# Mutating a minibinder against a Streptomyces DUF4440 protein

The target was a DUF4440 domain-containing protein from Streptomyces.

Target sequence: MFGTPAQEAAVREAVADAGKYQSDPEHFLPLHTPDVEIVNFGGRRVAGREALGEAMRAALASPLAEVATTVEITGVRFPREGVAVVAAVKRVHDARKEPDGGGPALPATSGQLTYLLVEGADGAWRISLAQTTPTTF

Starting binder sequence: SELERYTARSYQAAENLFWSDDEEGEEIMEEIRRILEELKRKYGRTKEGRRLIRFLEEVIEAYEELLRSR

This is the structural model for those sequences.
Amino acid sequence: MFGTPAQEAAVREAVADAGKYQSDPEHFLPLHTPDVEIVNFGGRRVAGREALGEAMRAALASPLAEVATTVEITGVRFPREGVAVVAAVKRVHDARKEPDGGGPALPATSGQLTYLLVEGADGAWRISLAQTTPTTF
Amino acid sequence: SELERYTARSYQAAENLFWSDDEEGEEIMEEIRRILEELKRKYGRTKEGRRLIRFLEEVIEAYEELLRSR
């Protein structure tokens, strides 16, 4: 068994922080390894933390800034020392404020999210791979 | 529902657009324009449809502005 309770807590905190800072590149990007790879909801891959930052900033200058996600962790396991795999449900919804009081919201879309995190030499757990498989059809 | 599928397609296409290179971005814009045309035809009179239509119209505008700044 490779995950201590403290390591599991650190991994869960890293994932929670990724959700918390999803619209804040300054705090979001350090949660990732420099060589991170992300496969988004639409199946497009971004490789590297710098490229992730570029994609993120472009999206935040668009109406995607008003699209929010929530992440509910459903499992954490440690297949090897210094490696964590997190299973989660990701839900994506329209957070735009509507002048007429919101009315019926657009349906949320959801997906199965897998994170792979690695422990750095500094003891911090960082996202090295993330992939979302859509489950809304 | 059909609208749930359009919503998912719209968010996926929008995110892909801002993750793409110039060549892939043009193909994705063609898809976004098709989604938009279908939504206007099928759901243009509903609040939910108009909300999604507005989202895609704004995505198109933002991407065109991004291209002008490159």

All structures and binding effects described here were computed rather than measured.

1. The first candidate was Y11G+R54H+E58W. In the starting binder, Tyr11 lay against target Val67 and Val92, Arg54 sat near the like-charged target Arg96, and Glu58 touched target Pro63. Predicted affinity fell sharply, and the starting design remained the parent sequence. The candidate could not be placed reliably on the target. Glycine removes an aromatic side chain and tends to destabilize helices, making Y11G a plausible but unproven cause.

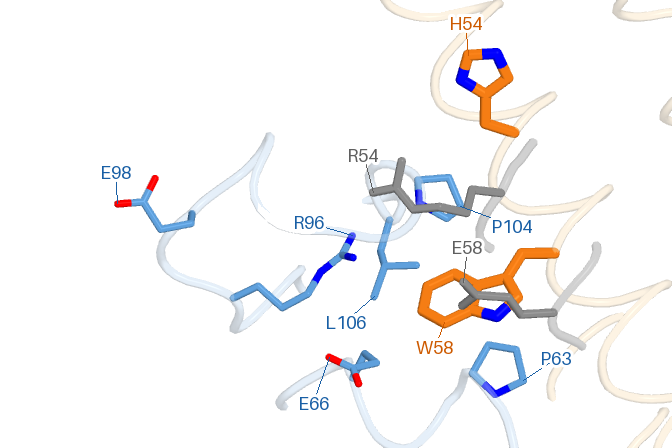
E58W and R54H are shown near target Pro63 and Arg96, with old side chains gray, new ones orange and target residues blue. In every panel, a dashed line is a polar contact in that particular model; the text follows the consensus of the predictions, so the two can differ.

2. L66K replaced a helix 3 leucine that only grazed target Ala58. The interface was predicted to become neither stronger nor weaker, and the mutation was not kept. The lysine made the same marginal contact, suggesting that this position mattered little. A salt bridge appeared between binder Glu58 and target Arg96 without evident benefit.

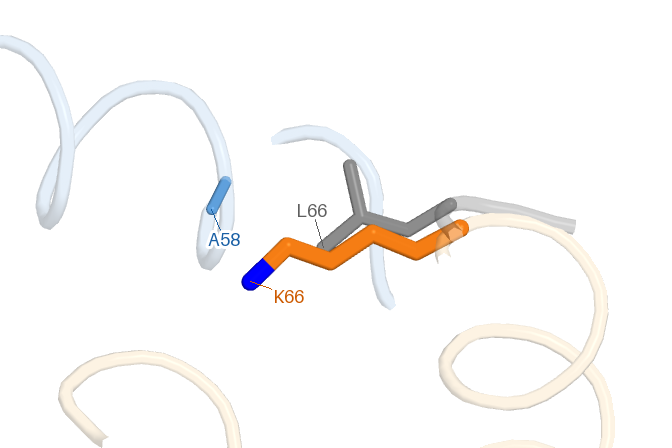
L66K is shown beside target Ala58.

3. E4L+A8L altered helix 1, where Glu4 touched target Pro107 and Ala8 touched target Thr109. The pair helped predicted binding and entered the parent sequence. Both leucines kept those contacts and reached target Thr136, while Leu8 also met target Phe41 and Pro134. Binder Gln12 gained a hydrogen bond to the Phe41 backbone. The leucines probably buried more of this largely nonpolar patch, although their contributions could not be separated.

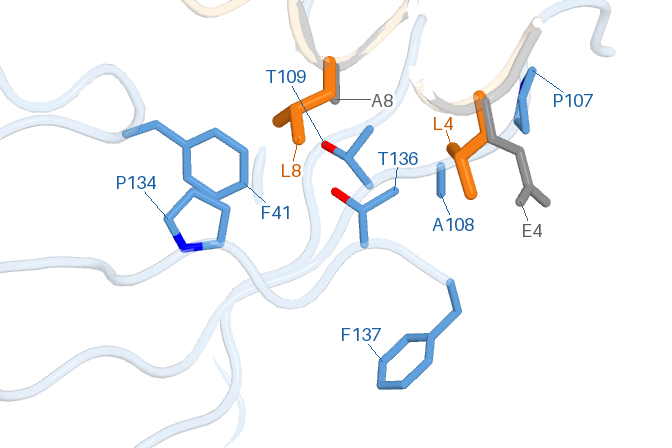
E4L and A8L are shown with target Phe41, Pro107, Thr109, Pro134 and Thr136.

4. T7S+F18Y+E58S changed Thr7, at the fringe of the interface, Phe18, which rested on target Ala58, Ala59, Ser62 and Leu64, and Glu58, beside target Pro63. The combination was predicted to be highly detrimental and was discarded. Ser7 touched target Pro107 and Ser58 kept Pro63, but Tyr18 lost Leu64, and binder Arg51 lost its salt bridge to target Asp94. The added hydroxyl may have suited the ring's mostly nonpolar site poorly.

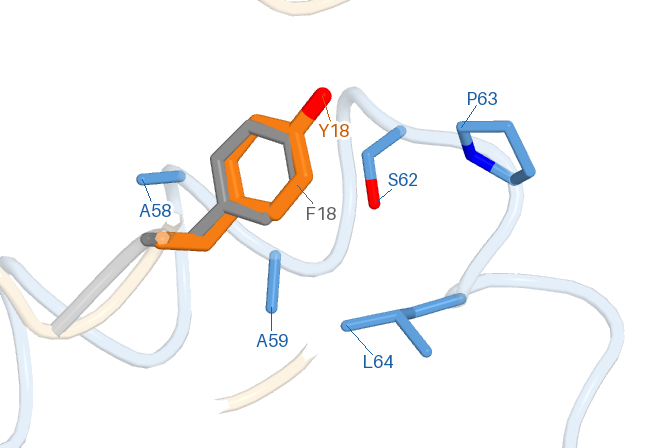
F18Y is shown against target Ala58, Ala59, Ser62 and Leu64.

5. F18L+E24T replaced the same phenylalanine along with Glu24, a helix 2 residue salt-bridged to target Arg44. Modelled binding was weaker than that of the parent sequence, which was retained. Leu18 held target Ser62 and Leu64 but reached neither alanine, and Thr24 scarcely met Arg44. Either the reduced packing or the missing charge pair could have been responsible.

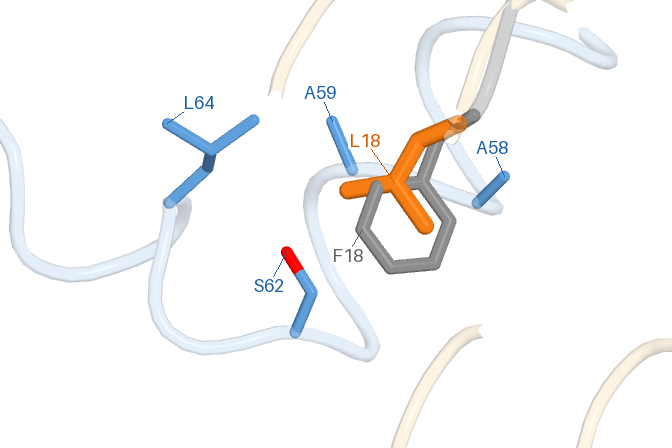
F18L is shown with target Ala58, Ala59, Ser62 and Leu64.

6. L4R+N16L+W19F spanned helix 1. Leu4 had touched target Pro107 and Thr136, Asn16 had hydrogen-bonded to target Asn40 and Gly42, and Trp19 had covered target Ile38, Asn40, Arg44, Arg45, Val46 and Ala55. Predicted affinity dropped steeply, and the candidate was rejected. Arg4 traded Thr136 for a hydrogen bond to the target Phe137 backbone, Leu16 lost both hydrogen bonds, and Phe19 retained only Val46 and Ala55. Binder Phe18 also lost contacts, suggesting that this end of the helix was less well seated.

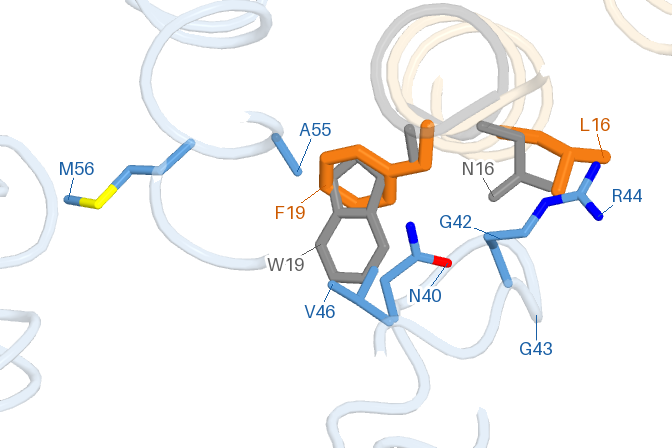
W19F and N16L are shown near target Asn40, Gly42, Arg44, Val46 and Ala55.

7. Q12E+W19Y+L52I changed the tryptophan together with Gln12, which lay on target Phe41 and Gly42, and binder Leu52, which touched target Leu106. The modelled interface became much weaker, so the parent sequence stood. Ile52 preserved its contact, but Glu12 lost the hydrogen bond to the Phe41 backbone, and Tyr19 reached only target Val46 and Ala55. Glutamate lacks glutamine's hydrogen-bond donor and tyrosine covers less surface than tryptophan, and both differences may have contributed.

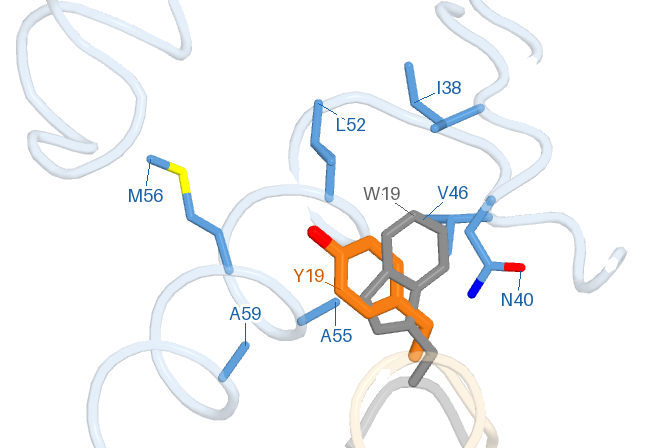
W19Y is shown among target Ile38, Asn40, Val46 and Ala55.

8. T7L+W19Y paired the same tyrosine with a mutation of Thr7, which lightly brushed target Leu106, Pro107 and Thr109. The pair hindered predicted binding and was dropped. Leu7 settled on Pro107 and Thr109, while binder Leu8 lost Thr109. Tyr19 touched target Arg44, Val46 and Ala55, its backbone hydrogen-bonding to Arg44, but missed Ile38, Asn40 and Arg45. Poorer coverage of the target's strands was again a possible cause.

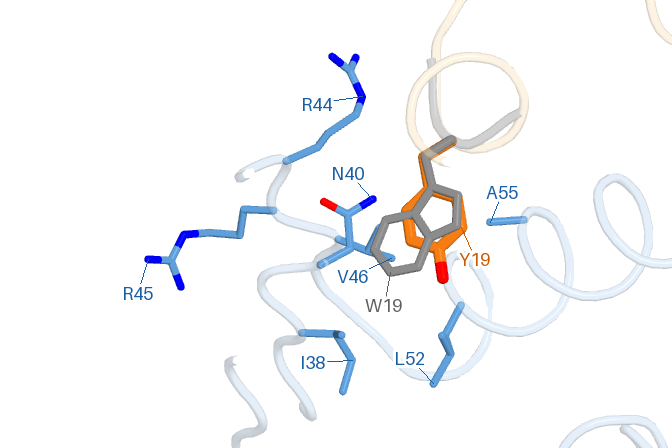
W19Y is shown with target Ile38, Asn40, Arg44, Arg45 and Val46.

9. Q12M+E15M+N16S replaced three polar residues on helix 1. Gln12 hydrogen-bonded to target Phe41, Glu15 lay against target Asn40, and Asn16 bonded to target Asn40 and Gly42. The set was predicted to be beneficial and was carried forward. Met12 contacted target Phe41 and Pro134, while Met15 contacted target Phe41 and Leu64 and hydrogen-bonded through its backbone to Asn40. Ser16 made little contact. Flexible nonpolar side chains around Phe41 apparently outweighed the lost hydrogen bonds, though no mutation was tested alone.

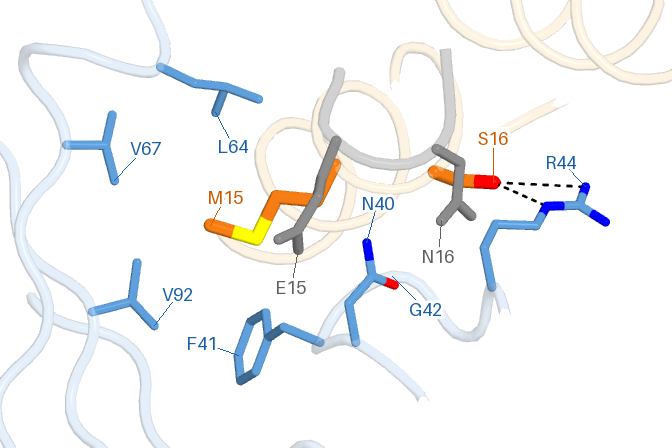
E15M and N16S are shown near target Asn40, Phe41, Gly42 and Leu64.

10. Y43L changed a helix 2 tyrosine that had no consistent contact with the target. Computed binding was stronger than that of the parent sequence, and the mutation was adopted. The leucine had no consistent contact either, although binder Leu3 now rested on target Pro107. The contacts did not clearly explain the gain, which may have arisen indirectly through the packing of the binder's helices.

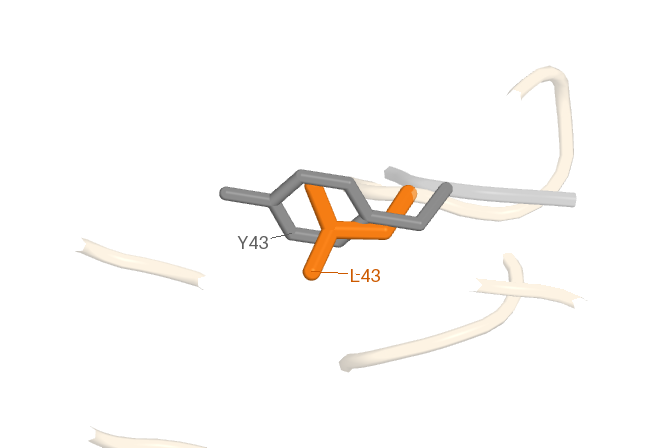
Y43L is shown with no target residue close enough to draw.

11. M15E+W19Y restored glutamate where Met15 touched target Phe41 and Leu64, and replaced the tryptophan lying across the target's strands. Predicted affinity went down greatly, and neither mutation was kept. Glu15 hydrogen-bonded to the Phe41 backbone but lost Leu64, while Tyr19 gave up target Ile38, Arg44 and Leu52. Reduced nonpolar burial at two neighboring sites was the likely cost.

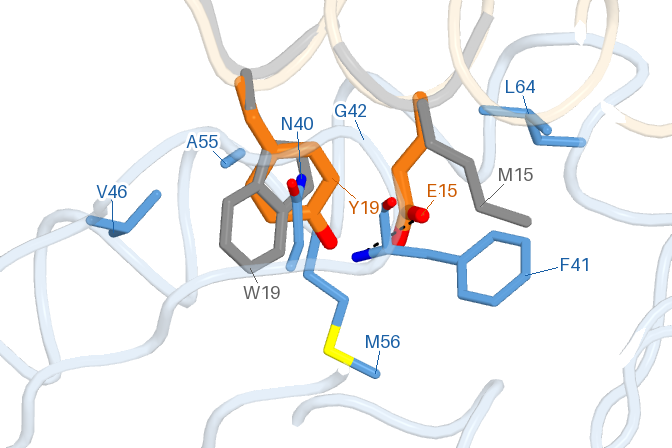
W19Y and M15E are shown with target Asn40, Phe41, Val46 and Leu64.

12. R51M+E58N altered helix 3. Arg51 formed salt bridges with target Asp94 and Glu98 and hydrogen bonds with target Arg96, while Glu58 touched target Pro63. The predicted interface was about as strong as before, and the parent sequence was unchanged. Met51 touched only target Ala105, and Asn58 kept Pro63. New interactions, from binder Tyr11 to the Asp94 backbone and binder Lys47 to Glu98, may have compensated, or the arginine's network may have contributed little net binding.

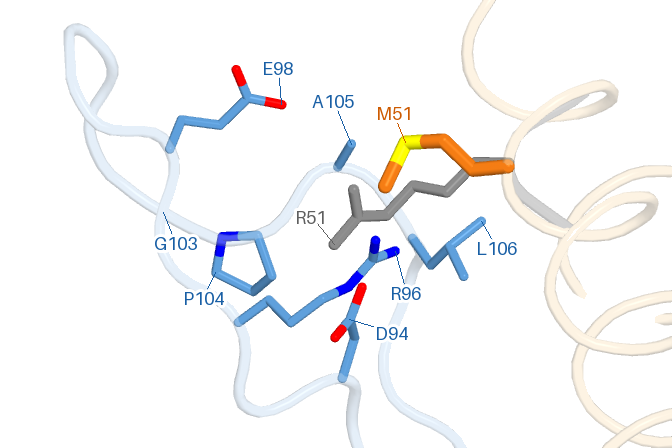
R51M is shown near target Asp94, Arg96, Glu98 and Ala105.

13. F55L replaced a helix 3 ring nestled among target Pro63, Leu64, Val67 and Arg96. This single mutation severely hindered predicted binding and was rejected. Leu55 made no lasting contact with the target. In addition, binder Leu8 lost target Thr136 and binder Tyr11 lost target Val67. Hydrophobicity alone seemed insufficient here, and the ring's size and flat shape probably helped to seat the whole binder.

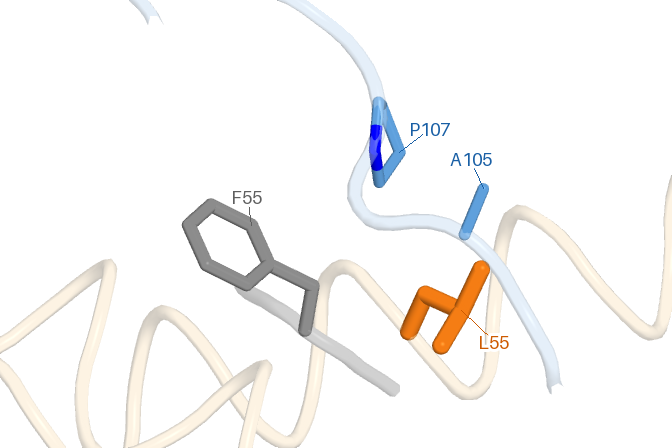
F55L is shown near target Ala105 and Pro107, with the old binder laid onto the new pose.

14. L8K introduced a charge where Leu8 touched target Phe41, Thr109 and Thr136. It was predicted to be detrimental, and leucine stayed. Lys8 kept Thr109 and hydrogen-bonded to the target Thr135 backbone, but lost the other two contacts. The new bond presumably could not repay the lost packing and the cost of partly burying a charge.

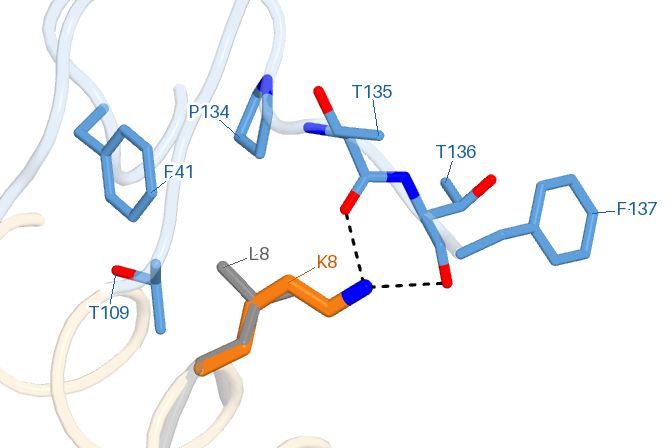
L8K is shown with target Phe41, Thr109, Thr135 and Thr136.

15. L4W+W19F+A62I changed Leu4, which now touched only target Pro107, Trp19 on the target's strands, and binder Ala62, which faced target Ser62. Expected binding was weaker than that of the parent sequence, and the candidate was set aside. Trp4 added target Thr136 and a hydrogen bond to the target Ala108 backbone, Ile62 kept Ser62, and Phe19 lost only target Leu52. These contacts did not readily explain the decline, although it matched the direction of the earlier candidates lacking Trp19.

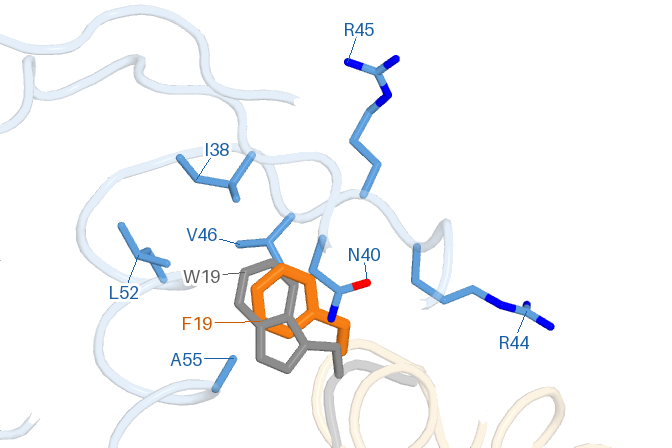
W19F is shown among target Ile38, Asn40, Arg44, Val46 and Leu52.

16. E48Q removed the charge from a helix 3 residue lying against target Pro104. Predicted affinity stayed about the same, and glutamate was retained. Gln48 kept that contact and hydrogen-bonded to the target Ala105 backbone, while the backbone of binder Arg51 lost its bond to target Arg96. The charge at this position appeared dispensable.

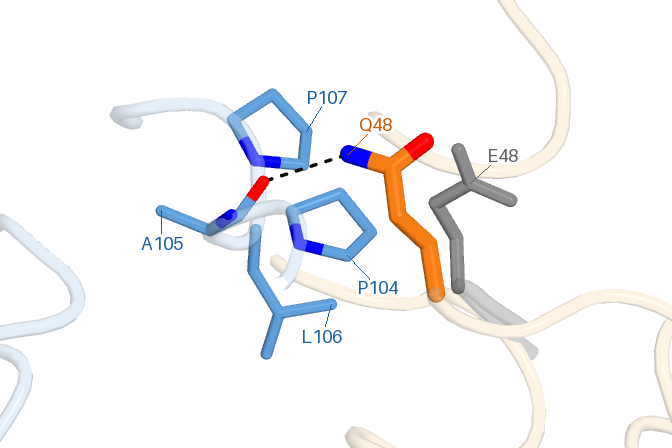
E48Q is shown beside target Pro104 and Ala105.

17. F18K replaced the ring that covered target Ala58, Ala59, Ser62 and Leu64. The interface was predicted to become far weaker, and the mutation was discarded. Lys18 reached only Ala59 and Leu64, and binder Ala14 and Met15 both lost Leu64. Together with the tyrosine and leucine candidates, this suggested a site suited to a large, wholly nonpolar ring.

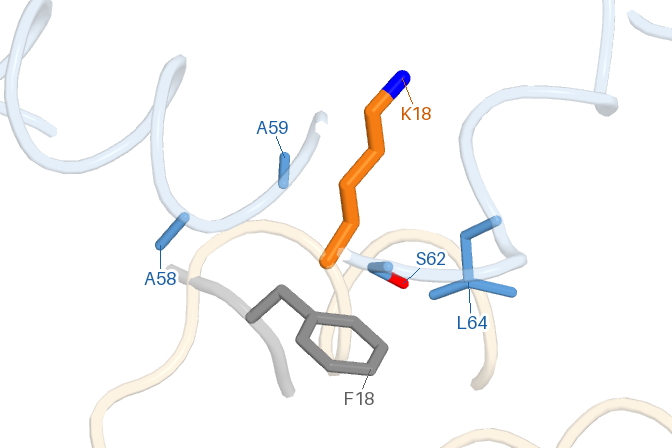
F18K is shown against target Ala58, Ala59, Ser62 and Leu64.

18. L3N+E24R+R51Y changed Leu3, which touched target Pro107, Glu24, by now only loosely associated with target Arg44, and Arg51, which bridged target Asp94 and Glu98. The combination hindered predicted binding and was not adopted. Asn3 nearly lost Pro107, Arg24 placed a positive charge beside Arg44, and Tyr51 hydrogen-bonded to Asp94 but could form no salt bridge. Since losing Arg51 had been tolerated in candidate 12, charge repulsion, lost packing or the tyrosine's bulk seemed likelier causes.

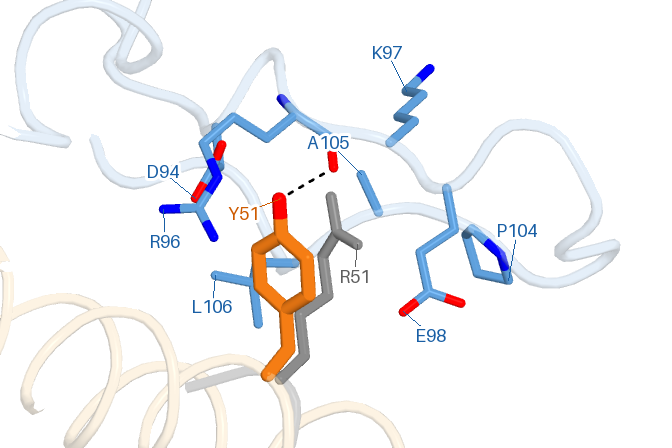
R51Y is shown with target Asp94, Arg96, Glu98 and Leu106.

The best design was candidate 10, which carried E4L+A8L+Q12M+E15M+N16S+Y43L. It had a confidently modelled interface and was predicted to bind far better than the starting design.

Final binder sequence: SELLRYTLRSYMAAMSLFWSDDEEGEEIMEEIRRILEELKRKLGRTKEGRRLIRFLEEVIEAYEELLRSR

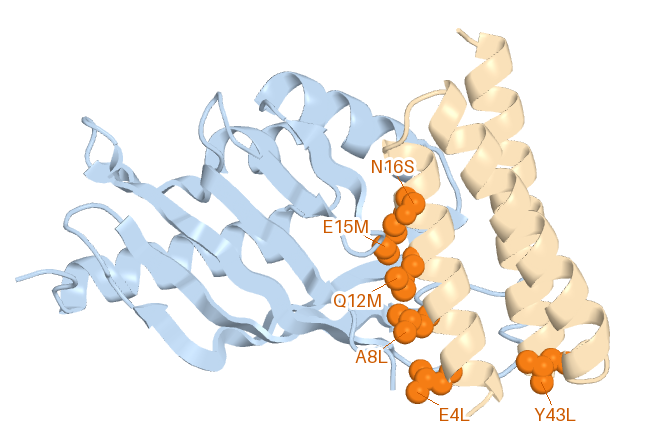
The final complex is shown with the target pale blue, the binder pale orange and the side chains that differ from the start as orange spheres.

The predictions favored a broad nonpolar face on binder helices 1 and 3, anchored by aromatic residues. Phe18 covered target Ala58, Ala59, Ser62 and Leu64, and Phe55 lay among target Pro63, Leu64 and Val67; single mutations supported the importance of both. Trp19 spanned target Ile38, Asn40, Arg44 and Val46, and every candidate with a smaller ring there fared worse, though always alongside other mutations. Tyr11, on target Val67 and Val92, had more tentative support.

Around these anchors, the predictions favored leucines at binder positions 4 and 8, introduced together, and methionines at 12 and 15, introduced with Ser16. These covered the target surface from Pro107 across Phe41 to Leu64, and in the final model the serine hydrogen-bonded to the target Gly42 backbone. Binder Leu43 helped from outside the interface. The tested changes at binder positions 48 and 66 were tolerated, as was R51M+E58N. The predictions argued against lysine at binder position 8 or 18, against shrinking the aromatic anchors, and against giving up nonpolar packing for an extra hydrogen bond.